# Substitutions in a minibinder against an IrrE N-terminal-like domain protein

The target is an IrrE N-terminal-like domain-containing protein from Microbacterium.

Target sequence: MTQADETRARVQARVDRALARAALAPGMTFAEVVRAVEAAVDIRLTVVAESDTATWGTLTGFLAYFPDRREGTIHVRAADAPLYSQFAASHELGHLLDDAHCTGALHERSSVSPHANPALTTPEVEAELVAEHVAHAIAKLMYTSPRVAELSW

Starting binder sequence: MTIKEKFEEVIEELKEQGASEELLKSVRHILEITMKEVEEYGSDDVIIFLKDPESGYSFIINLNAKVYN

Predicted complex (target, then binder):
């Protein structure tokens, strides 16, 4: 078994666990997805479309999470098409669903260390892959009607 | 330590690691947005999840400083 095969299996297991935590169903609107994630992680979430994003470079979104308040705000670009901004927000939802410690244990004092070892932190690469796969799964669910999904069994 | 002092610490660490001026500008803007949320939520216990523009991977900026042992 190769190291790449082990990484893929680990990422897939995390994706499966993250998706299983939320009661997601085909045909949900994005608002319904956000509410399902809120219930799954016990966090109040707000999605804010930012208009002043000229300095964001390639940044498409970010999450600010307050563990002691159990509240978070997902910031996306107002100028982006709705499907693109929803995908960006779903990526951040993926991080919340993947983090078993969303309830208040996310404490990393070395949060800027990726730039000292930007490509070398395997846990960060894997977390990004998990969040991206969760976002793709959310998008697929939103564009699959419940009727079509039942017929595809 | 104030949340503003914590933000400047993050900026200095990025500078020491050789972050580009473009990245520093982006991070300052994110921190300014976060500062307003600190006031709105009444808490400086905040974790920021953002995508590194250079690598394309997201990473965590944890601004929560524990003073206890």
């Amino acid at each position: 078994m190769t190291q790449a095969d082990e990484t893929r299996a680990r990422v897939q297991a995390r994706v499966d666990r993250a998706l299983a935590r939320a009661a997601l169903a085909p045909g949900m609107t994005f608002a319904e997805v956000v509410r399902a994630v809120e219930a799954a992680v016990d966090i109040r979430l707000t999605v804010v479309a930012e208009s002043d994003t000229a300095t964001w470079g390639t940044l498409t979104g970010f999450l600010a999470y307050f563990p002691d308040r159990r509240e978070g705000t997902i910031h996306v670009r107002a100028a982006d098409a709705p499907l693109y901004s929803q995908f960006a927000a779903s990526h951040e939802l993926g991080h919340l669903l993947d983090d078993a410690h969303c309830t208040g244990a996310l404490h990393e004092r070395s949060s800027v260390s990726p730039h000292a070892n930007p490509a070398l932190t395997t846990p960060e690469v894997e977390a990004e892959l998990v969040a991206e796969h969760v976002a793709h799964a959310i998008a697929k669910l939103m564009y699959t009607s419940p009727r079509v999904a039942e017929l595809s069994w | 330590m104030t949340i503003k002092e914590k933000f400047e610490e993050v900026i200095e660490e990025l500078k020491e690691q050789g972050a580009s001026e473009e990245l520093l500008k982006s991070v300052r803007h994110i921190l300014e947005i976060t500062m307003k949320e600190v006031e709105e939520y009444g808490s400086d216990d905040v974790i920021i999840f953002l995508k590194d523009p250079e690598s394309g991977y997201s990473f965590i900026i944890n601004l929560n400083a524990k003073v206890y042992n």

All structures and binding outcomes described here were predicted by computation, and none was measured in an assay.

## 1. E9I/E13D/L50D

E9I/E13D/L50D probably left the binder holding the target less tightly, so the starting design remained the baseline, the best design so far. Binder E9 had made no steady contact, E13 had grazed target V112, and L50 had brushed target L59 and F62. The mutant could not be placed with confidence. A carboxylate beside that hydrophobic pair may have been costly, but the substitutions were not tested separately.

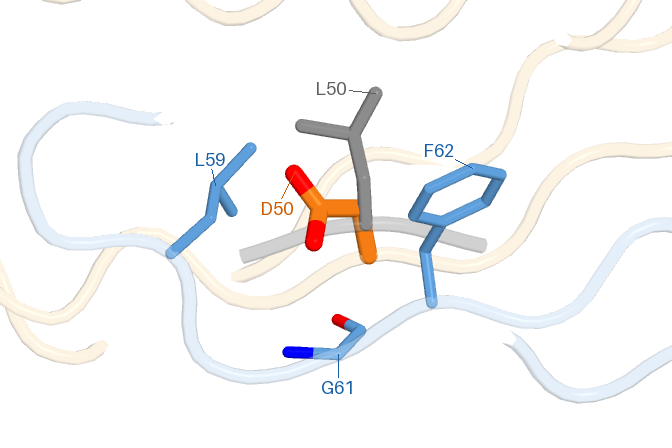
L50D near target L59, G61 and F62, with the old side chain gray, the new one orange and target residues blue. These views use one predicted model apiece and draw its polar contacts as dashes; the discussion ignores those that don't recur across predictions.

## 2. F49I

The computed verdict on F49I was essentially unchanged binding, and it was not kept. Like phenylalanine, isoleucine on the binder's first strand paired its backbone with target L63 and packed against L63 and H95; it also reached L106. An aromatic ring thus seemed dispensable when another hydrophobic side chain took its place.

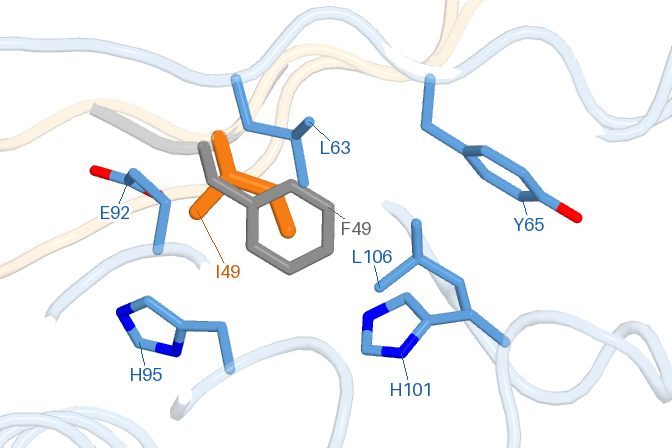
F49I among target L63, H95, H101 and L106.

## 3. S26N/I30Q/N64D

Benchmarked against the baseline, S26N/I30Q/N64D ranked far lower for predicted binding and was dropped. On the binder's second helix, S26 had hydrogen-bonded to the backbone of target T55, and I30 had rested on target L59 and F62. Binder N64 had no lasting contact. No reliable pose emerged. A polar glutamine on the hydrophobic patch was one plausible cause.

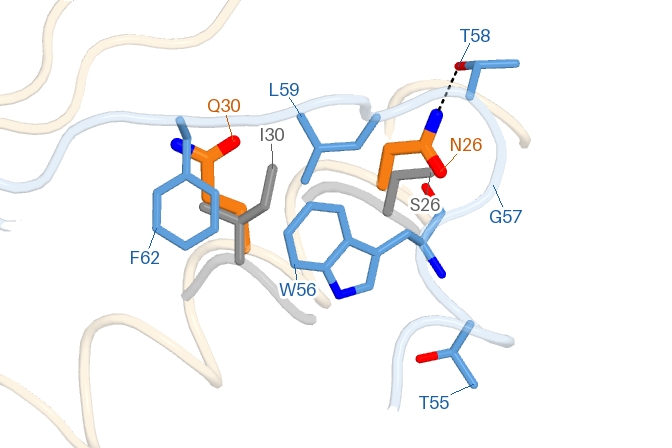
S26N and I30Q beside target T55, W56, L59 and F62.

## 4. P53R

Given P53R, predicted binding rose, and the mutant became the baseline. Proline, on the binder's first strand, had touched only target T58. Arginine lay against target T60 and F87 and formed a salt bridge with E132, while binder Y57 gained contact with target A116. The long, positive side chain probably helped by reaching an acidic partner beyond proline's range.

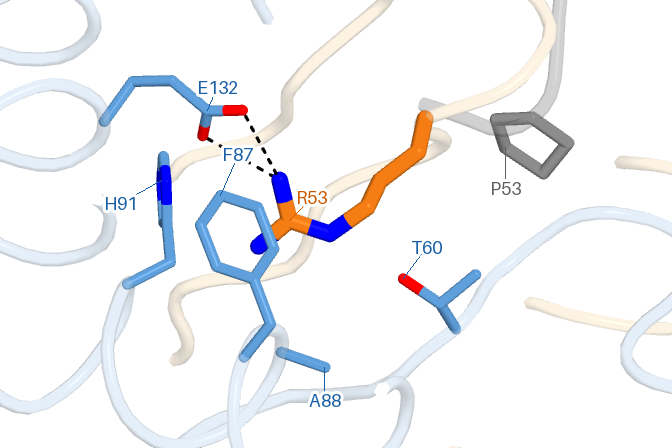
P53R near target T60, F87 and E132, with the old binder laid onto the new pose.

## 5. E13M/F49G/Y57F

E13M/F49G/Y57F probably left the binder gripping the target far less tightly, and it was discarded. In the baseline, binder E13 lay on target V112, F49 on target L63, H101 and L106, and Y57 on target A116 and P118. The mutant's position was too uncertain to read contacts from. Glycine removes side-chain packing and tends to destabilize strands, making F49G a reasonable but unproven suspect.

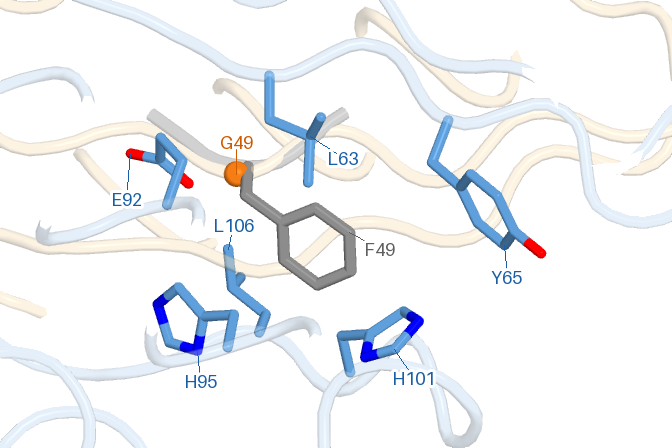
F49G among target L63, H95, H101 and L106.

## 6. Y41L

The verdict on Y41L was improved binding in the model, and it joined P53R in the baseline. Tyrosine, late in the binder's second helix, had packed on target F66 and E71 and hydrogen-bonded to T73. Leucine kept only the F66 packing and a backbone hydrogen bond to target R69. The contacts did not explain the gain, though a smaller, helix-friendly side chain may have fitted more comfortably.

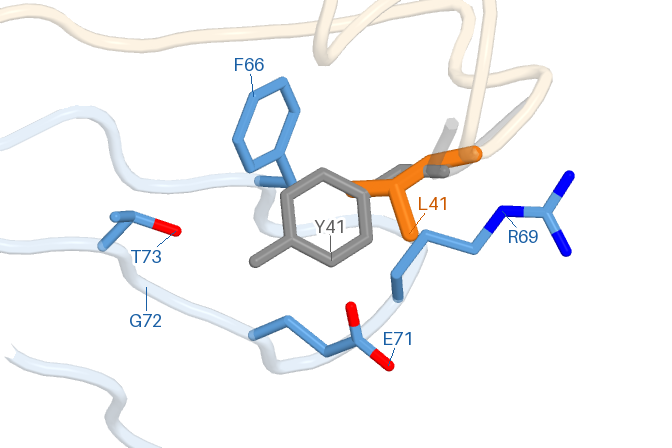
Y41L beside target F66, R69, E71 and T73.

## 7. S43N

Set against the baseline, S43N ranked far lower for computed binding and was not adopted. Serine, in the loop after the binder's second helix, had hydrogen-bonded to target D68 and touched R69. Asparagine gave up that bond and lay against target F66 and R69. Binder G42 also lost its bond to target R69, and binder S58 its bond to target E128. The larger amide may have crowded the turn.

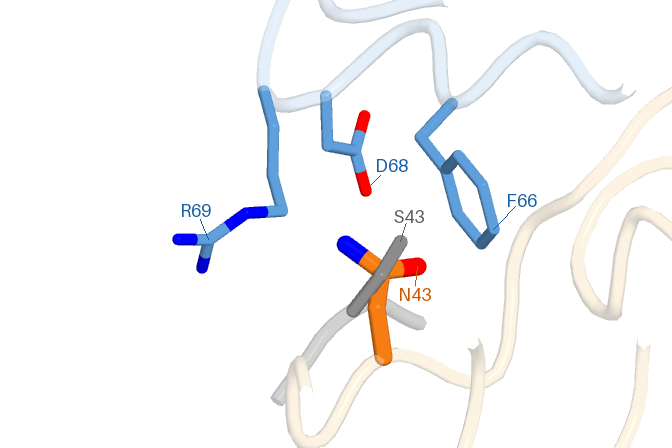
S43N beside target F66, D68 and R69.

## 8. I33M/F49Y/D52M

With I33M/F49Y/D52M, modelled binding dropped, and the baseline stood. Binder M33 kept isoleucine's contact with target F62 and reached E50 and H75. Binder Y49 gained a hydrogen bond to target D99 but left H101. Binder M52 traded aspartate's hydrogen bond to target T58 for packing on T58 and L59. The added contacts evidently did not compensate, and no single substitution could be blamed.

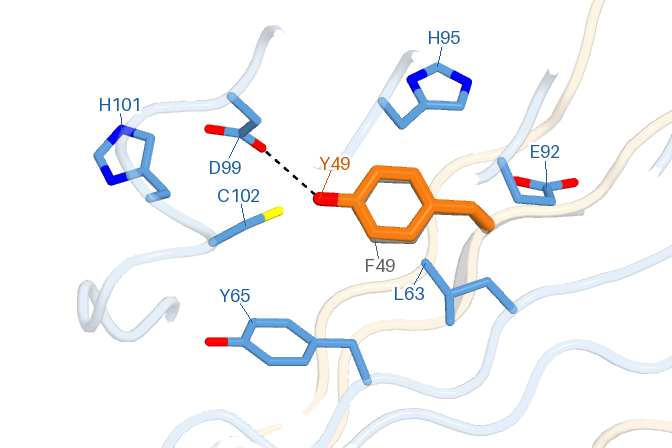
F49Y among target L63, H95, D99 and H101.

## 9. S43A

S43A probably left the binder holding on about as tightly, and it was not kept at this stage. Alanine packed on target F66 in a shifted pose, and binder K51 and R53 gained hydrogen bonds to target T60 and H91, respectively. The bonds to target D68 and R69 disappeared, as with asparagine, so their loss alone could not explain that earlier drop. Side-chain size seemed a likelier factor.

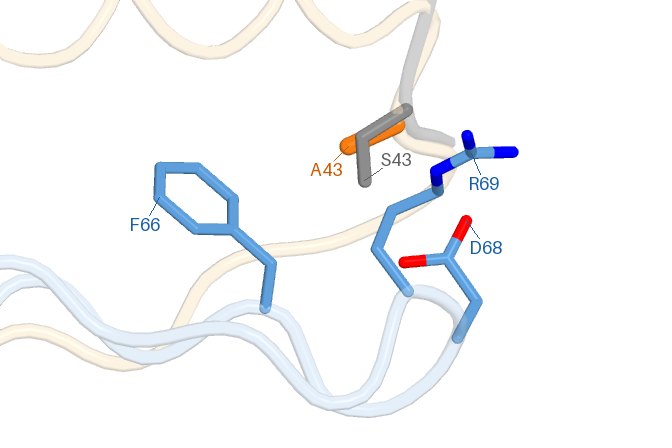
S43A beside target F66, D68 and R69.

## 10. Q17W/I47F/K51R

For Q17W/I47F/K51R, the predicted verdict was reduced binding, and the mutant was set aside. Tryptophan on the binder's first helix lost glutamine's hydrogen bond to target S113 and found no steady replacement. Binder F47 kept its hold on target Y65 and P67 and added H107, while binder R51 stayed on target H91 and added a salt bridge to E132. The lost bond or the extra bulk may have outweighed these gains.

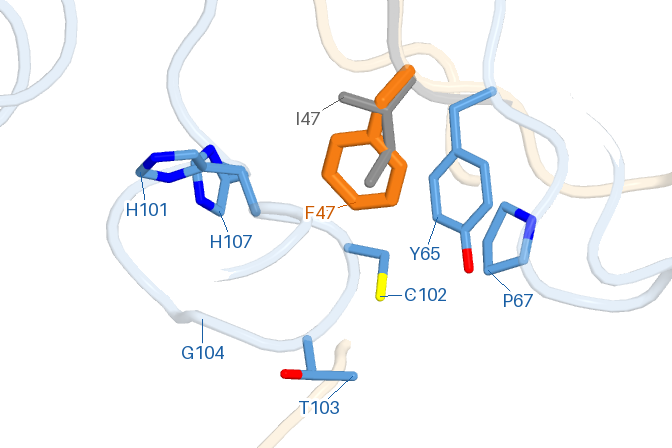
I47F near target Y65, P67 and H107.

## 11. I48R/K51L/G56H

Compared with the baseline, I48R/K51L/G56H ranked far lower for expected binding and went no further. Binder R48 lay on target F62, as isoleucine had, bringing a charge to a hydrophobic surface. Binder L51 kept target H91, added A88 and formed backbone bonds with T60 and G61. Binder position 56 still had no steady partner, and binder V38 lost target F66. The arginine may have been responsible, as may the loss of a flexible loop glycine.

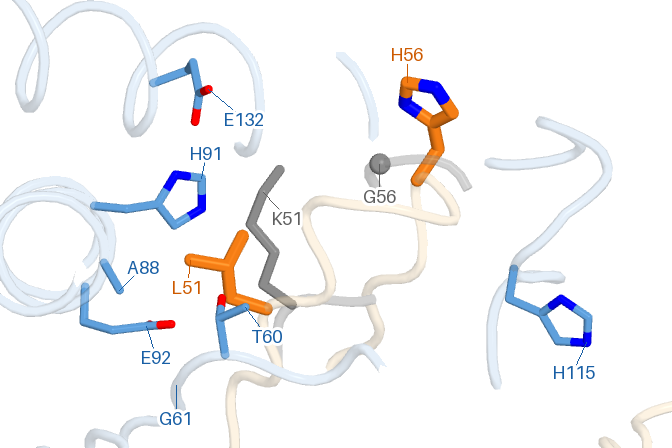
K51L and G56H with target T60, G61, A88 and H91.

## 12. L41F/S43G/L50M

Predicted binding fell steeply given L41F/S43G/L50M, leaving the baseline in place. Binder F41 lost leucine's packing on target F66 and only grazed R69. Binder G43 merely brushed target D68, where serine had made a hydrogen bond, and binder M50 touched target L59 instead of F62. The substituted positions had thus let go of both target phenylalanines, which plausibly contributed.

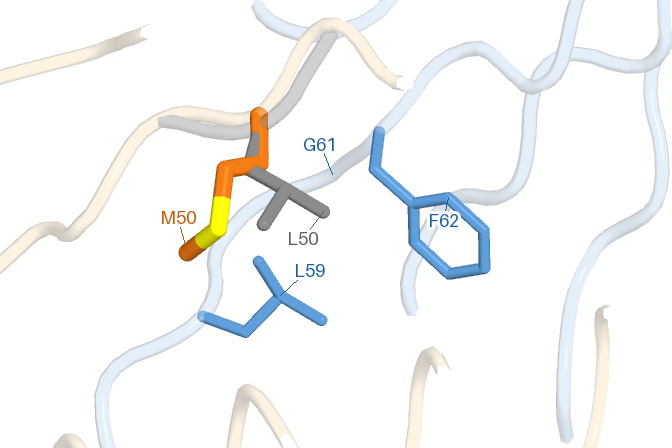
L50M beside target L59, G61 and F62.

## 13. F49Y

On its own, F49Y probably left binding about as tight, and it was not retained. Tyrosine preserved the backbone pairing with target L63 and the packing on L63 and H95, reached L106, and hydrogen-bonded to the backbone of H101. The hydroxyl seemed tolerated without being useful. This suggested that the decline in mutant 8 involved I33M or D52M.

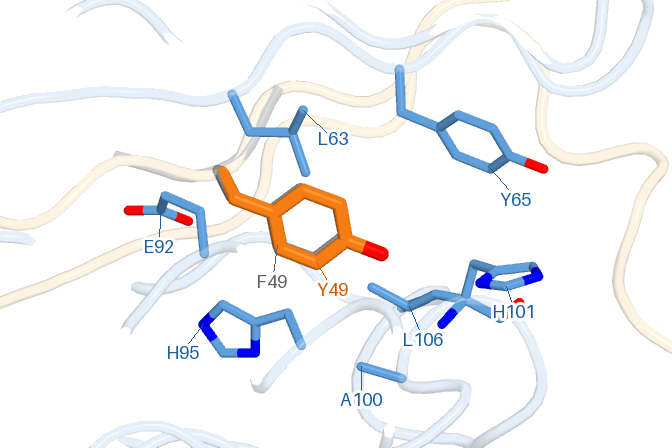
F49Y among target L63, H95, H101 and L106.

## 14. E9M/V46I/S58P

The modelled verdict on E9M/V46I/S58P was little change in binding, so the baseline stayed. Binder M9 lost glutamate's salt bridge to target R109. Binder I46 kept target F66 but not A64, and binder P58 still touched target E128 without serine's hydrogen bond. These polar links appeared dispensable, unless gains such as binder K51's backbone bond to target T60 offset them.

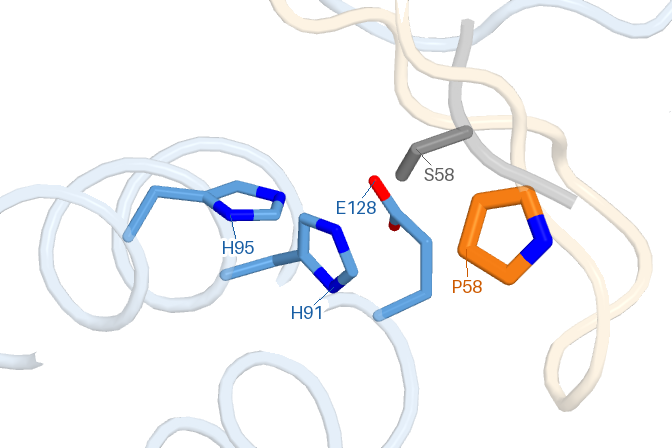
S58P near target H91, H95 and E128.

## 15. E54R

Benchmarked against the baseline, E54R ranked about equally for predicted binding and was not carried forward. Both side chains, on the binder's first strand, simply rested against target T58. With no charged partner for either, reversing the charge apparently mattered little.

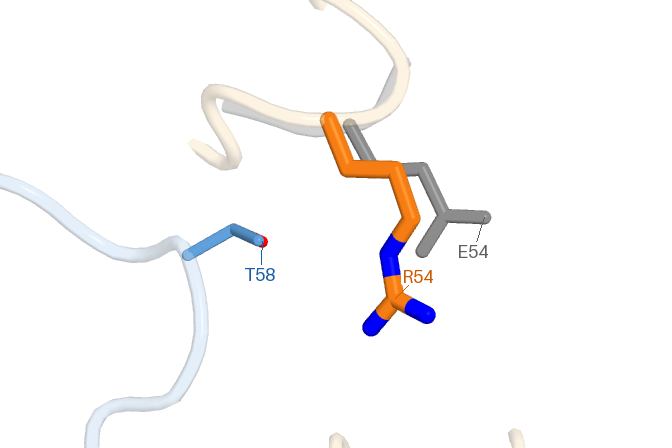
E54R beside target T58.

## 16. S43A/K51H/D52F

Given S43A/K51H/D52F, computed binding rose, and all three substitutions entered the baseline. The pose shifted, with binder A43 lying on target F66 instead of bonding to D68. Binder H51 left lysine's partner, target H91, and hydrogen-bonded to E128. Binder F52 exchanged aspartate's bond to target T58 for hydrophobic packing on L59, and binder I60 gained target V125. Since S43A alone had been neutral, the gain probably needed K51H, D52F or both.

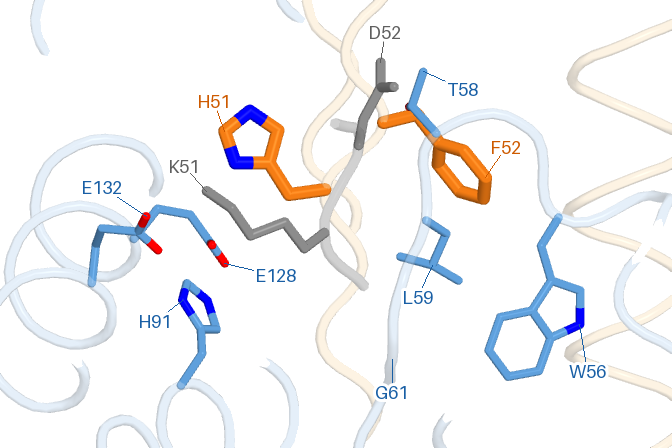
K51H and D52F near target T58, L59, H91 and E128.

## 17. A19Q

A19Q probably left the binder attached less tightly, and it was not taken up. Alanine, in the loop between the binder's helices, had no steady partner, and glutamine only skimmed target V112. The pose moved: binder D45 lost target D68, while binder F49 and H51 gained backbone pairing with target L63 and T60. These mixed changes offered no clear explanation.

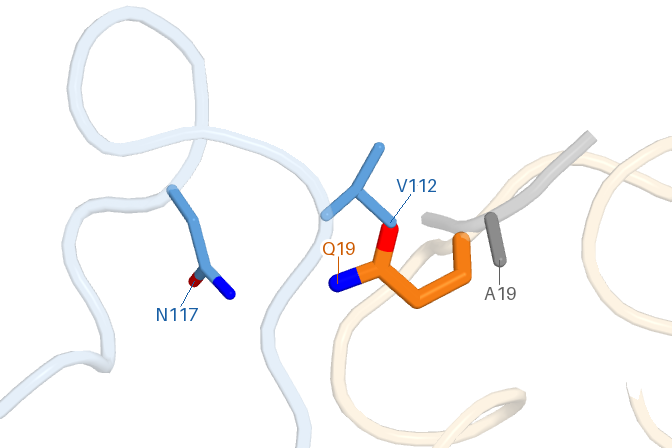
A19Q near target V112 and N117, with the old binder laid onto the new pose.

## 18. F59R

The predicted verdict on F59R was reduced binding, and the baseline held. Phenylalanine, on the binder's second strand, had hardly touched target R109, whereas arginine packed on V112. As the pose shifted, binder I47 lost its packing on target Y65 and binder R53 its backbone bond to target T58. Replacing a hydrophobic ring with a charge may have disturbed the binder's own packing.

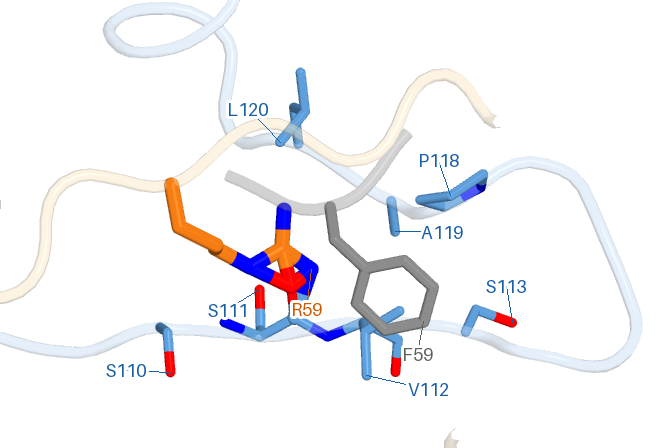
F59R near target S111, V112 and S113, with the old binder laid onto the new pose.

## What the predictions favor

The best design was mutant 16, carrying Y41L/S43A/K51H/D52F/P53R. It had a confidently modelled interface and was predicted to bind far better than the start.

Final binder sequence: MTIKEKFEEVIEELKEQGASEELLKSVRHILEITMKEVEELGADDVIIFLHFRESGYSFIINLNAKVYN

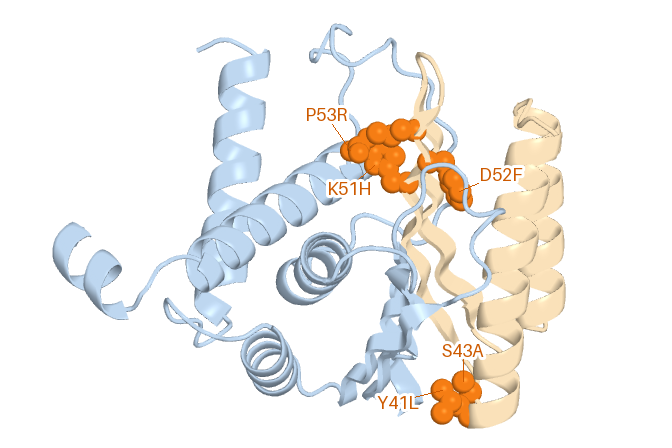
The final complex, with the target pale blue, the binder pale orange and side chains that differ from the start as orange spheres.

The predictions favored hydrophobic cover for two target surfaces: binder I30, I33, L50 and F52 over target L59 and F62, and binder L41, A43 and V46 over target F66. Leucine outperformed tyrosine at binder position 41, and position 43 suited a small serine or alanine. Binder I47 paired its backbone with target Y65, while position 49 accepted phenylalanine, isoleucine or tyrosine against target L63 and H95.

Polar side chains surrounded this core, with binder S26 and H29 bonding to target T55, E37 to target T73 and H75, H51 to target E128, and K66 to target D68. Arginine was favored over proline at binder position 53, although its salt bridge to target E132 was absent from the final pose.

The predictions argued against asparagine at binder position 43, glutamine at 19 and arginine at 59. Less certainly, because these came in combinations, they disfavored polar or charged residues at 30, 48 and 50 and glycine at 49. Extra contacts alone were a poor guide to better predicted binding.